The surface this binder covers is a patch of strands and loops on a bacterial DUF736 domain-containing protein. The strands expose several hydrophobic side chains, while a neighboring loop offers a proline and two acidic residues.

Target sequence: MQRIGSFSRTEDGIFEGKVATLTVQIDVKFIPNPDVEDADSKLPDLLAFSNGAEIGAGWAKQEGGKPVFYTIRLDDPSWAAPLNAALFQNKFRSTRFDLVWSRVPARYADDA

The binder is a 113-residue nanobody, which starts as: DVQLQASGGGSVQAGGSLRLSCVASQNNADFKAQGWYRQVPGSQRERVALIVSSLSLAAGSVEGRFTISRDNAKNSIYLQMNNLKPEDSAVYYCRATSNTGYWGQGTQVTVSS

Modelled complex:
């Protein structure tokens, strides 16, 4: 897994940071989705924005009723493929959150 | 109890502009989020613009044509809609969220070709 961003969380629950890869360098905000009104909602828990434009979403993954991490999907019409990542609280800096990416393996012949 | 009153809808030809207003019965600062949503009969409401904290955000489907703003002195939010298209025809609802979501009564926007 590779860290592609570092975020802080505001008191309003907004994650703010940068996403940086070889071809993508953007400021990103993840905001709590105000359309989620109950714990059983299928809507994303986070909305992702860059420069005021919606570029994706995040879904909380929970353990014991508390979020453990968020799965993140970012996409833009100018990109060849969506960017899939996970947002984790930093183990040593509890006020920081790491956006972590990993390559999805190519399909194996045994999986066909 | 929170009251939201939407206004400014109407009929306009394609390419035209409208400005929607929504007045709240309490200070804008008391809300975590405020926004504009639209609904065509038979469909779910679609978020078109959102303010969270001091951030103004717009949906991709209306990007570049709609701008949300607010005037805290008037407890109001606005939606400036430019270059309107027939597919923008809908009932527009304002919403304000604190611990729960509150809805305005809606204002009709009709865009003719």
């Amino acid at each position: 897994m590779q860290r592609i961003g570092s975020f802080s969380r505001t008191e309003d629950g907004i994650f703010e940071g940068k996403v940086a890869t070889l071809t993508v360098q953007i400021d990103v905000k993840f905001i709590p989705n105000p359309d989620v009104e109950d714990a059983d909602s299928k809507l994303p828990d986070l909305l992702a924005f860059s420069n005021g434009a919606e570029i994706g979403a995040g879904w909380a993954k929970q353990e014991g009723g508390k979020p453990v991490f968020y799965t993140i999907r970012l996409d833009d019409p100018s990109w060849a493929a969506p960017l899939n990542a996970a947002l984790f609280q930093n183990k040593f800096r509890s006020t920081r959150f790491d956006l972590v990416w990993s390559r999805v393996p190519a399909r194996y012949a045994d999986d066909a | 109890d929170v009251q939201l009153q939407a206004s400014g809808g109407g009929s306009v030809q394609a390419g035209g502009s409208l400005r929607l207003s929504c007045v709240a019965s309490q200070n804008n600062a008391d809300f975590k989020a405020q926004g504009w949503y639209r609904q065509v009969p038979g469909s779910q409401r679609e978020r078109v613009a959102l303010i969270v904290s001091s951030l103004s955000l717009a949906a991709g489907s209306v990007e570049g044509r709609f701008t949300i703003s607010r005037d805290n002195a008037k407890n109001s939010i606005y939606l400036q809609m430019n270059n309107l298209k027939p597919e923008d025809s809908a009932v527009y609802y304002c919403r304000a969220t604190s611990n729960t979501g509150y809805w305005g009564q809606g204002t009709q926007v009709t865009v003719s070709s």

Numbering runs sequentially along each chain, without an antibody scheme. The binder's CDR2 loop lies across target I14, I31 and F49, while its Y37, R47 and R95 gather around target D35.

Every structure here, and every gain, loss or tie, is a computational estimate rather than a measurement. Each step mutates the best design so far, the incumbent, and only a variant that beats it is carried forward.

## Step 1: V52->G

Binder V52 rests against target I14 and I31. With V52->G, the predicted interface is far worse than the incumbent's, and no reliable bound arrangement emerges. Removing the side chain probably leaves a gap over the two isoleucines and may loosen CDR2.

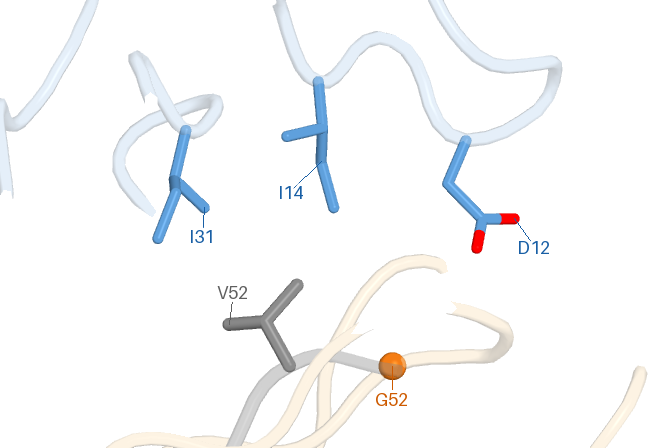
V52->G, with the old side chain in gray, the new residue in orange, and target D12, I14 and I31 in blue. Only one of the repeated predictions is pictured each time, with dashes for its possible hydrogen bonds; the description keeps to bonds found in a majority of the models.

## Step 2: L50->W/L57->K

Binder L50 touches target P34, and L57 touches target F49 and G52. With both mutations, predicted affinity drops sharply. The model cannot place the binder with confidence. Extra bulk at the proline or charge on a hydrophobic surface could be responsible.

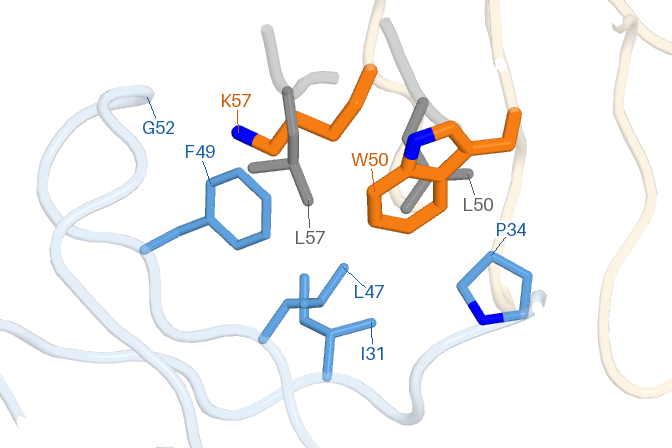
L50->W/L57->K beside target I31, P34, L47, F49 and G52.

## Step 3: L55->D

Binder L55 leans on target K29. L55->D probably makes no difference to computed binding, so leucine stays. The aspartate keeps the contact and adds a salt bridge to K29, whose benefit may be offset by the cost of pulling both charges away from water.

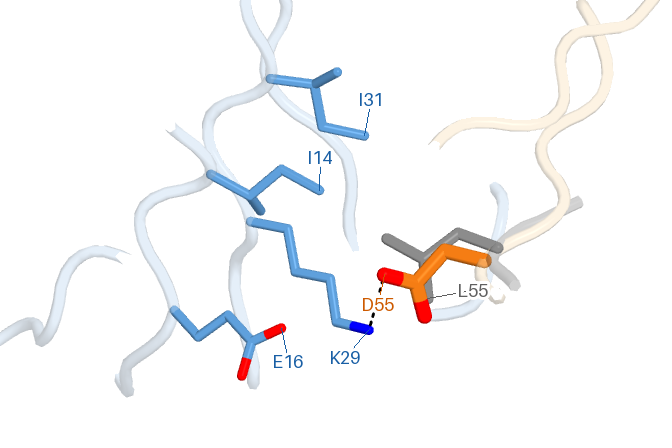
L55->D with target I14, E16, K29 and I31.

## Step 4: L50->R

This time binder L50, which sits on target P34, changes alone. Arginine here is predicted to strongly disfavor binding, and no dependable complex results. A long, charged side chain is probably a poor partner for the nonpolar proline ring.

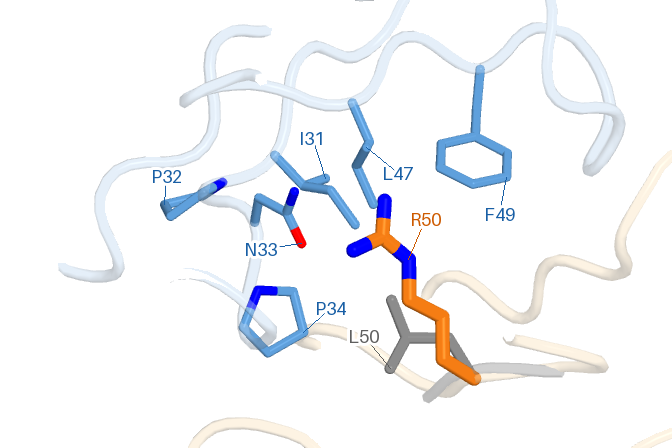
L50->R, laid onto the earlier design's pose, near target I31, P34, L47 and F49.

## Step 5: L50->I/V52->W

Binder L50 covers target P34, and V52 covers target I14 and I31. The prediction for this pair: a worse binder.

I50 still touches the proline, but W52 trades target I14 for F49. Elsewhere, binder S54 takes over from S53 in bonding to target D12, and binder A59 reaches F49, while binder R47 and L55 lose their packing against target L47 and K29. The large tryptophan may be displacing the loop, though neither mutation is tested alone.

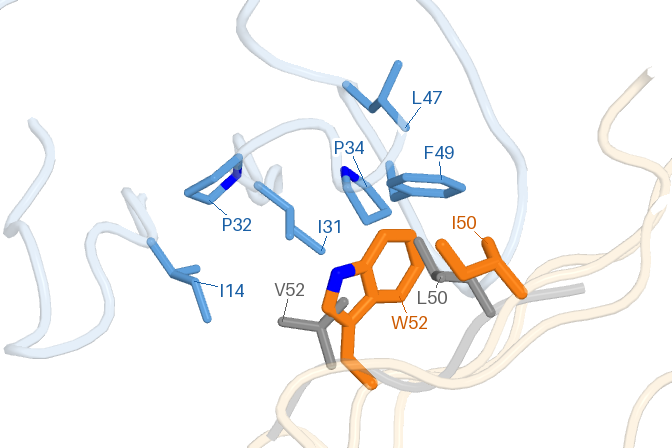
L50->I/V52->W among target I14, I31, P34 and F49.

## Step 6: S98->A

Binder S98, in CDR3, has no lasting contact with the target. According to the model, S98->A likely has no effect on binding. Alanine makes no steady contact either, which probably explains the tie.

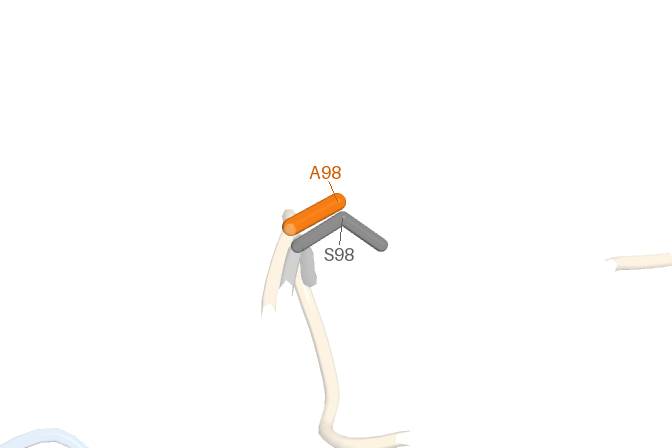
S98->A, with no target residue close enough to draw.

## Step 7: L50->N

Asparagine replaces binder L50 over target P34. The predicted interface falls far below the incumbent's, with no trustworthy placement of the binder. Asparagine is near leucine in size but polar, suggesting that this spot depends on hydrophobic character.

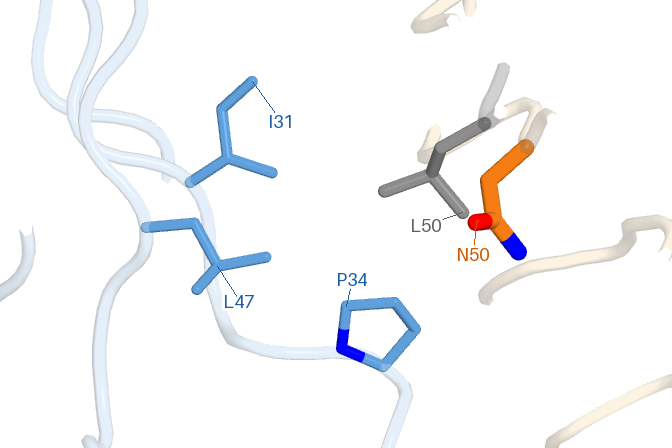
L50->N next to target I31, P34 and L47.

## Step 8: L55->D/N99->K

Binder L55 contacts target K29, while N99 has no regular partner. With these mutations, computed affinity will probably stay put. D55 again forms a salt bridge with K29 but also sits near target E16, so attraction and repulsion may cancel. K99 finds nothing to hold.

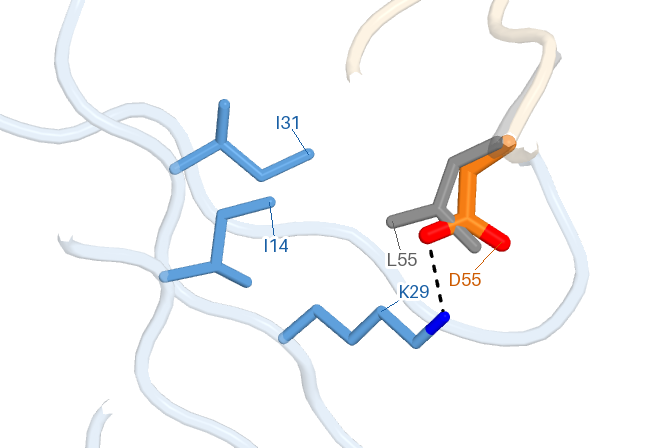
L55->D alongside target I14, K29 and I31.

## Step 9: S53->D

Binder S53 makes a hydrogen bond to target D12. S53->D is predicted to impair binding. That bond disappears, the aspartate only grazes target I14, and binder R47 loses its packing against target L47. A hydroxyl can donate a hydrogen bond to D12, whereas a second carboxylate probably repels it.

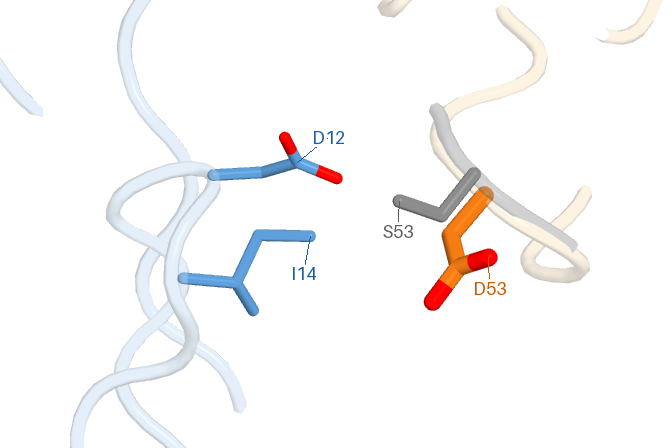
S53->D with target D12 and I14.

## Step 10: V52->Y

Tyrosine replaces binder V52 against target I14 and I31. In the model this favors binding, and the variant becomes the incumbent.

Y52 keeps both isoleucine contacts, extends to target P32 and hydrogen bonds to the backbone of target D12. The ring probably covers more of the hydrophobic patch, with the polar bond helping to fix it in place.

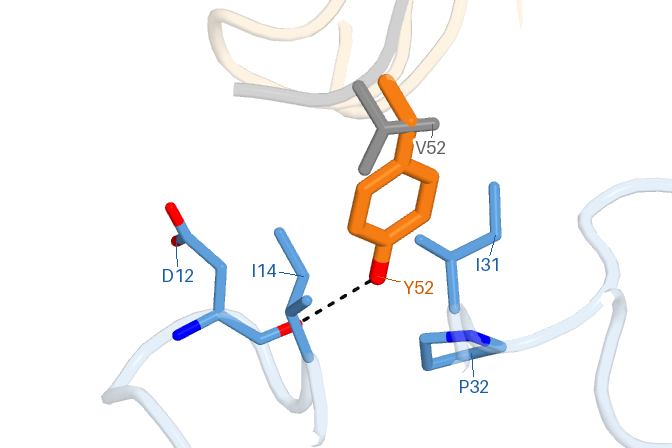
V52->Y amid target D12, I14, I31 and P32.

## Step 11: Y52->L/S56->L

Binder Y52 now engages target D12, I14, I31 and P32, while S56 just brushes target G52. The prediction for two leucines: a much worse binder. No convincing complex forms. Losing tyrosine's ring and hydrogen bond is a plausible cause, but L56 may share the blame.

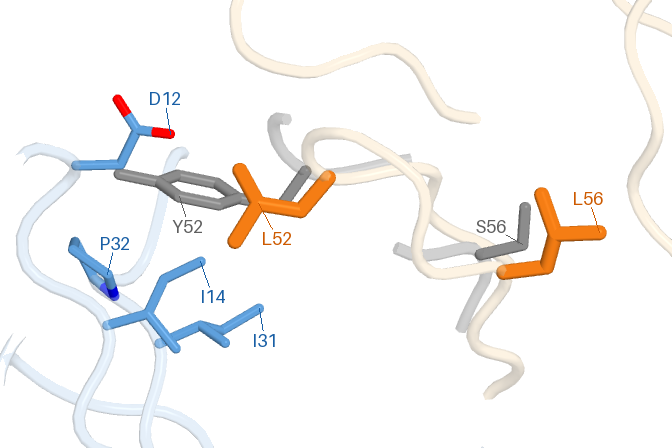
Y52->L/S56->L with target D12, I14, I31 and P32.

## Step 12: Y52->H

A smaller ring replaces binder Y52, which spans the hydrophobic patch and bonds to target D12. The model says Y52->H likely diminishes binding. Histidine retains target I14 and I31 but misses P32 and the backbone hydrogen bond, suggesting that tyrosine's extra reach matters.

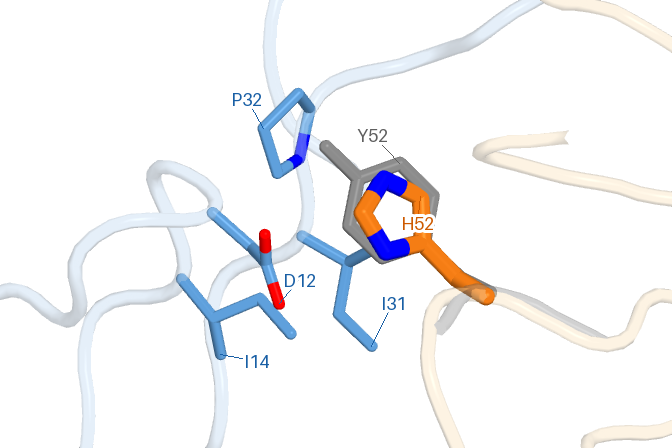
Y52->H near target D12, I14, I31 and P32.

## Step 13: K32->N/Y52->Q

In the incumbent, binder K32 lies against target D12, and Y52 bonds to that residue's backbone while covering target I14, I31 and P32. The mutant's modelled interface is far worse.

N32 has no stable contact. Q52 makes a hydrogen bond to the backbone of target P32 but gives up the hydrophobic packing. That loss probably matters, although the two mutations cannot be separated here.

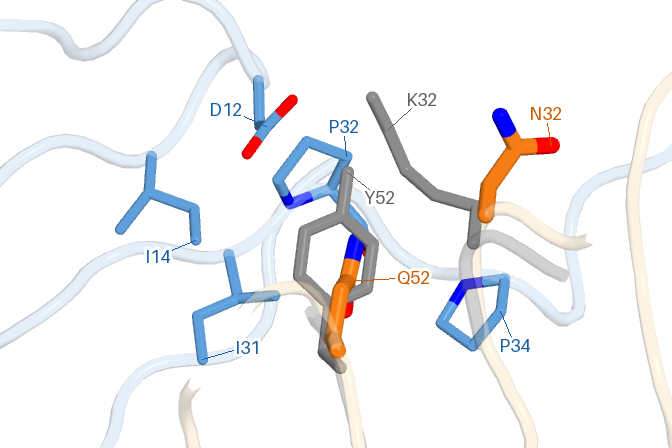
K32->N/Y52->Q beside target D12, I14, I31, P32 and P34.

## Step 14: A58->L

Binder A58 shares a backbone-to-backbone hydrogen bond with target G52. After A58->L, affinity is expected to hold steady. Leucine keeps the bond, and its larger side chain apparently finds nothing more to grip.

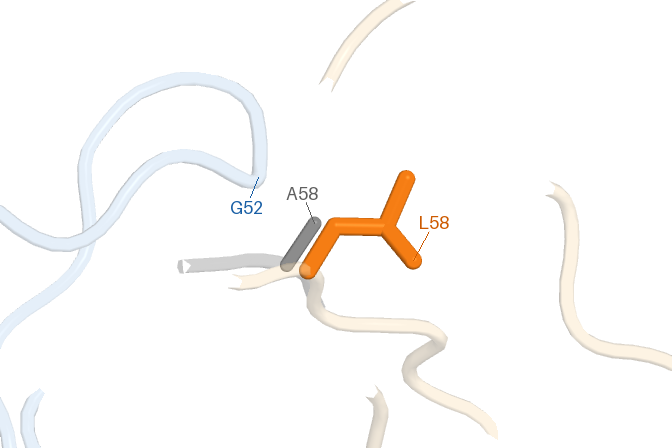
A58->L next to target G52.

## Step 15: D30->K/S56->M

Binder D30 has no persistent target contact, and S56 only skims target G52. The pair is predicted to improve binding, and both mutations join Y52 in the incumbent.

The contacts do not explain the gain: K30 remains unengaged, and M56 still only skims G52. A more positive binder might suit this acidic site, but neither mutation can be credited alone.

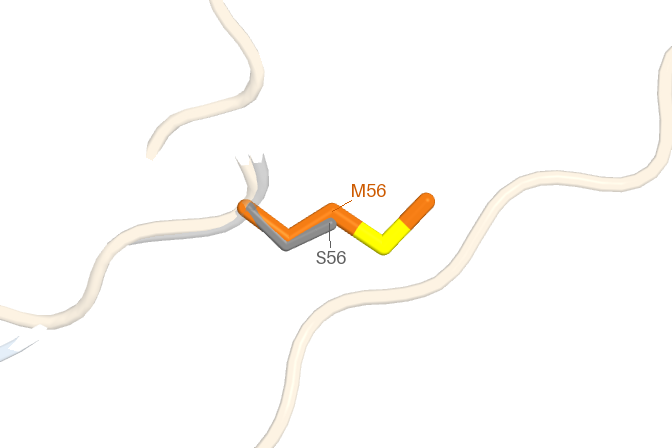
S56->M, with no target residue near enough to show.

## Step 16: A58->Y

The backbone of binder A58 now bonds to the backbones of target G52 and E54. Tyrosine here is computed to favor binding, and it is carried forward.

Both bonds persist. Binder E63 gains contact with target A53, while binder L57 leaves target G52. The ring has no clear partner of its own, so it may act indirectly, by adjusting how the binder sits.

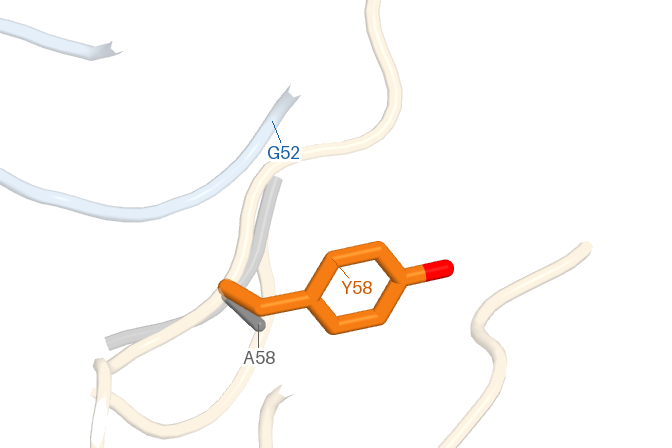
A58->Y beside target G52.

## Step 17: L50->V/L55->Y

Binder L50 rests on target P34, and L55 now touches target I14 and K29. The computed verdict: a far worse binder.

V50 keeps the proline contact, and Y55 adds target I31. Binder Y52 switches its hydrogen bond from the backbone of target D12 to that of P32. New bonds link the binder's S53 backbone to target D12 and its R95 to the target's V36 backbone, but binder A33 and R47 lose their packing against target P34 and L47. Either mutation may have shifted the fit at a cost the added bonds cannot repay.

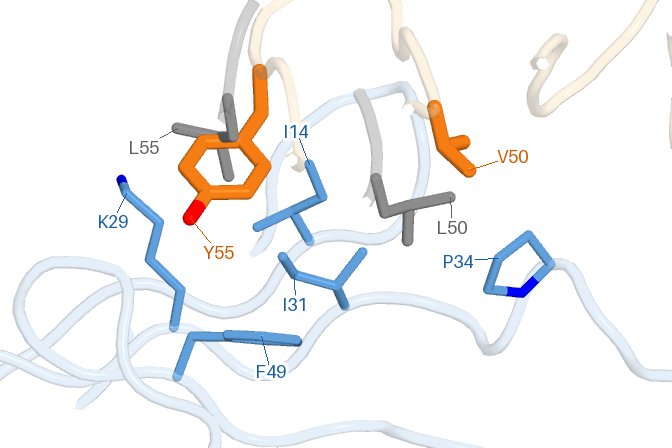
L50->V/L55->Y among target I14, K29, I31, P34 and F49.

## Step 18: Y58->F/R95->K

Binder Y58 pairs through its backbone with target G52 and E54. Binder R95 forms salt bridges with target D35 and E37 and bonds to the P34 backbone. By the model's account, these mutations likely leave binding unchanged, so neither is kept.

F58 preserves the backbone bonds, and K95 keeps both salt bridges while losing the bond to P34. Unless opposing effects cancel, that bond and the tyrosine hydroxyl seem dispensable.

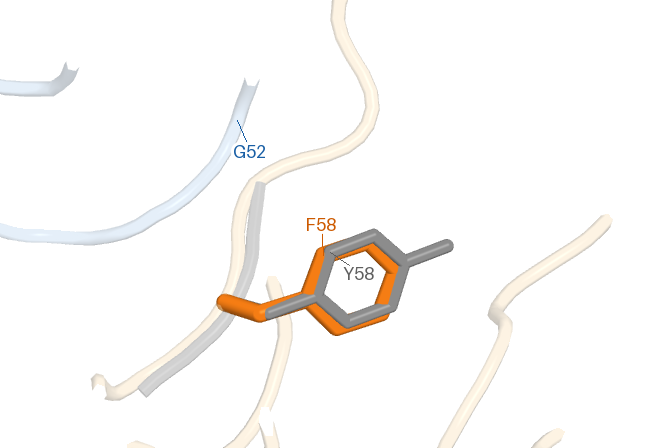
Y58->F with target G52.

## Step 19: R95->I

Isoleucine replaces binder R95, the partner of target P34, D35 and E37. The predicted interface is worse than the incumbent's. I95 makes no lasting contact, and although binder T97 picks up target P34, binder S53 loses its packing against target D12. Since the lysine variant held level, the missing positive charge is the likely cause.

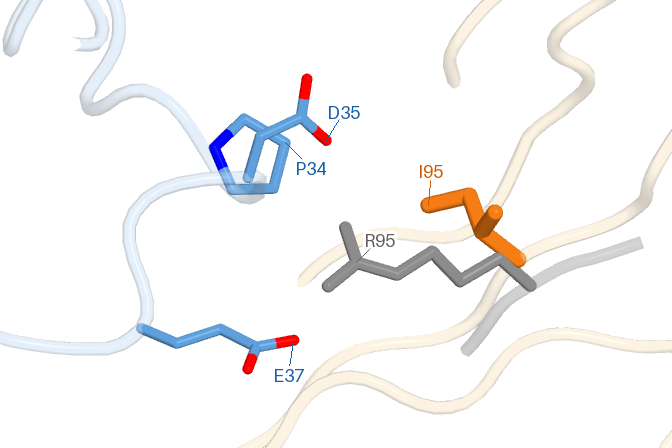
R95->I near target P34, D35 and E37.

## What this target wants

The best design carries D30->K/V52->Y/S56->M/A58->Y. It is predicted to bind far better than the starting nanobody, with a confidently modelled interface.

Final sequence: DVQLQASGGGSVQAGGSLRLSCVASQNNAKFKAQGWYRQVPGSQRERVALIYSSLMLYAGSVEGRFTISRDNAKNSIYLQMNNLKPEDSAVYYCRATSNTGYWGQGTQVTVSS

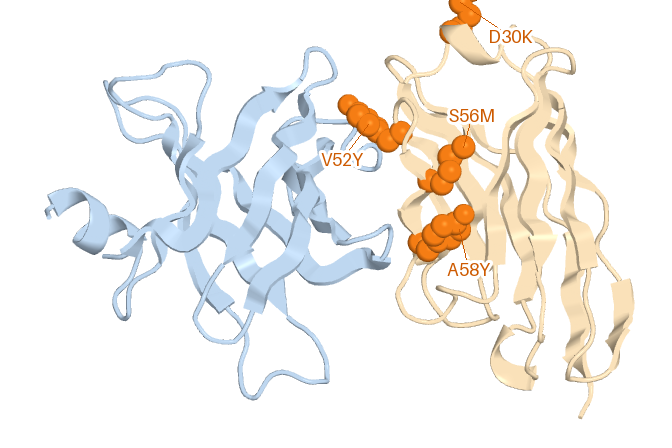
The final complex, with the target in pale blue, the binder in pale orange and the side chains that differ from the start as orange spheres.

The predictions favor well-fitted hydrophobic contacts from CDR2. Leucine is preferred at binder position 50, over target P34: arginine and asparagine each fare far worse, and tryptophan, isoleucine and valine all appear in losing pairs. At binder position 52, tyrosine is the best residue tried, covering target I14, I31 and P32 while bonding to the D12 backbone.

Around that core, the predictions favor partners for the target's acids. These include a hydrogen bond donor such as serine at binder 53 for target D12, and a positive side chain at binder 95 for target D35 and E37. Binder Y37 and R47 also engage D35, though neither is tested.

Binder position 58 holds the target through its backbone and appears to benefit from an aromatic side chain. K30 and M56 are supported only as a pair, while position 55 tolerates aspartate and the changes at 98 and 99 appear neutral. The predictions argue against making position 50 polar, stripping the packing from 52, facing target D12 with another acid, or removing the charge at 95.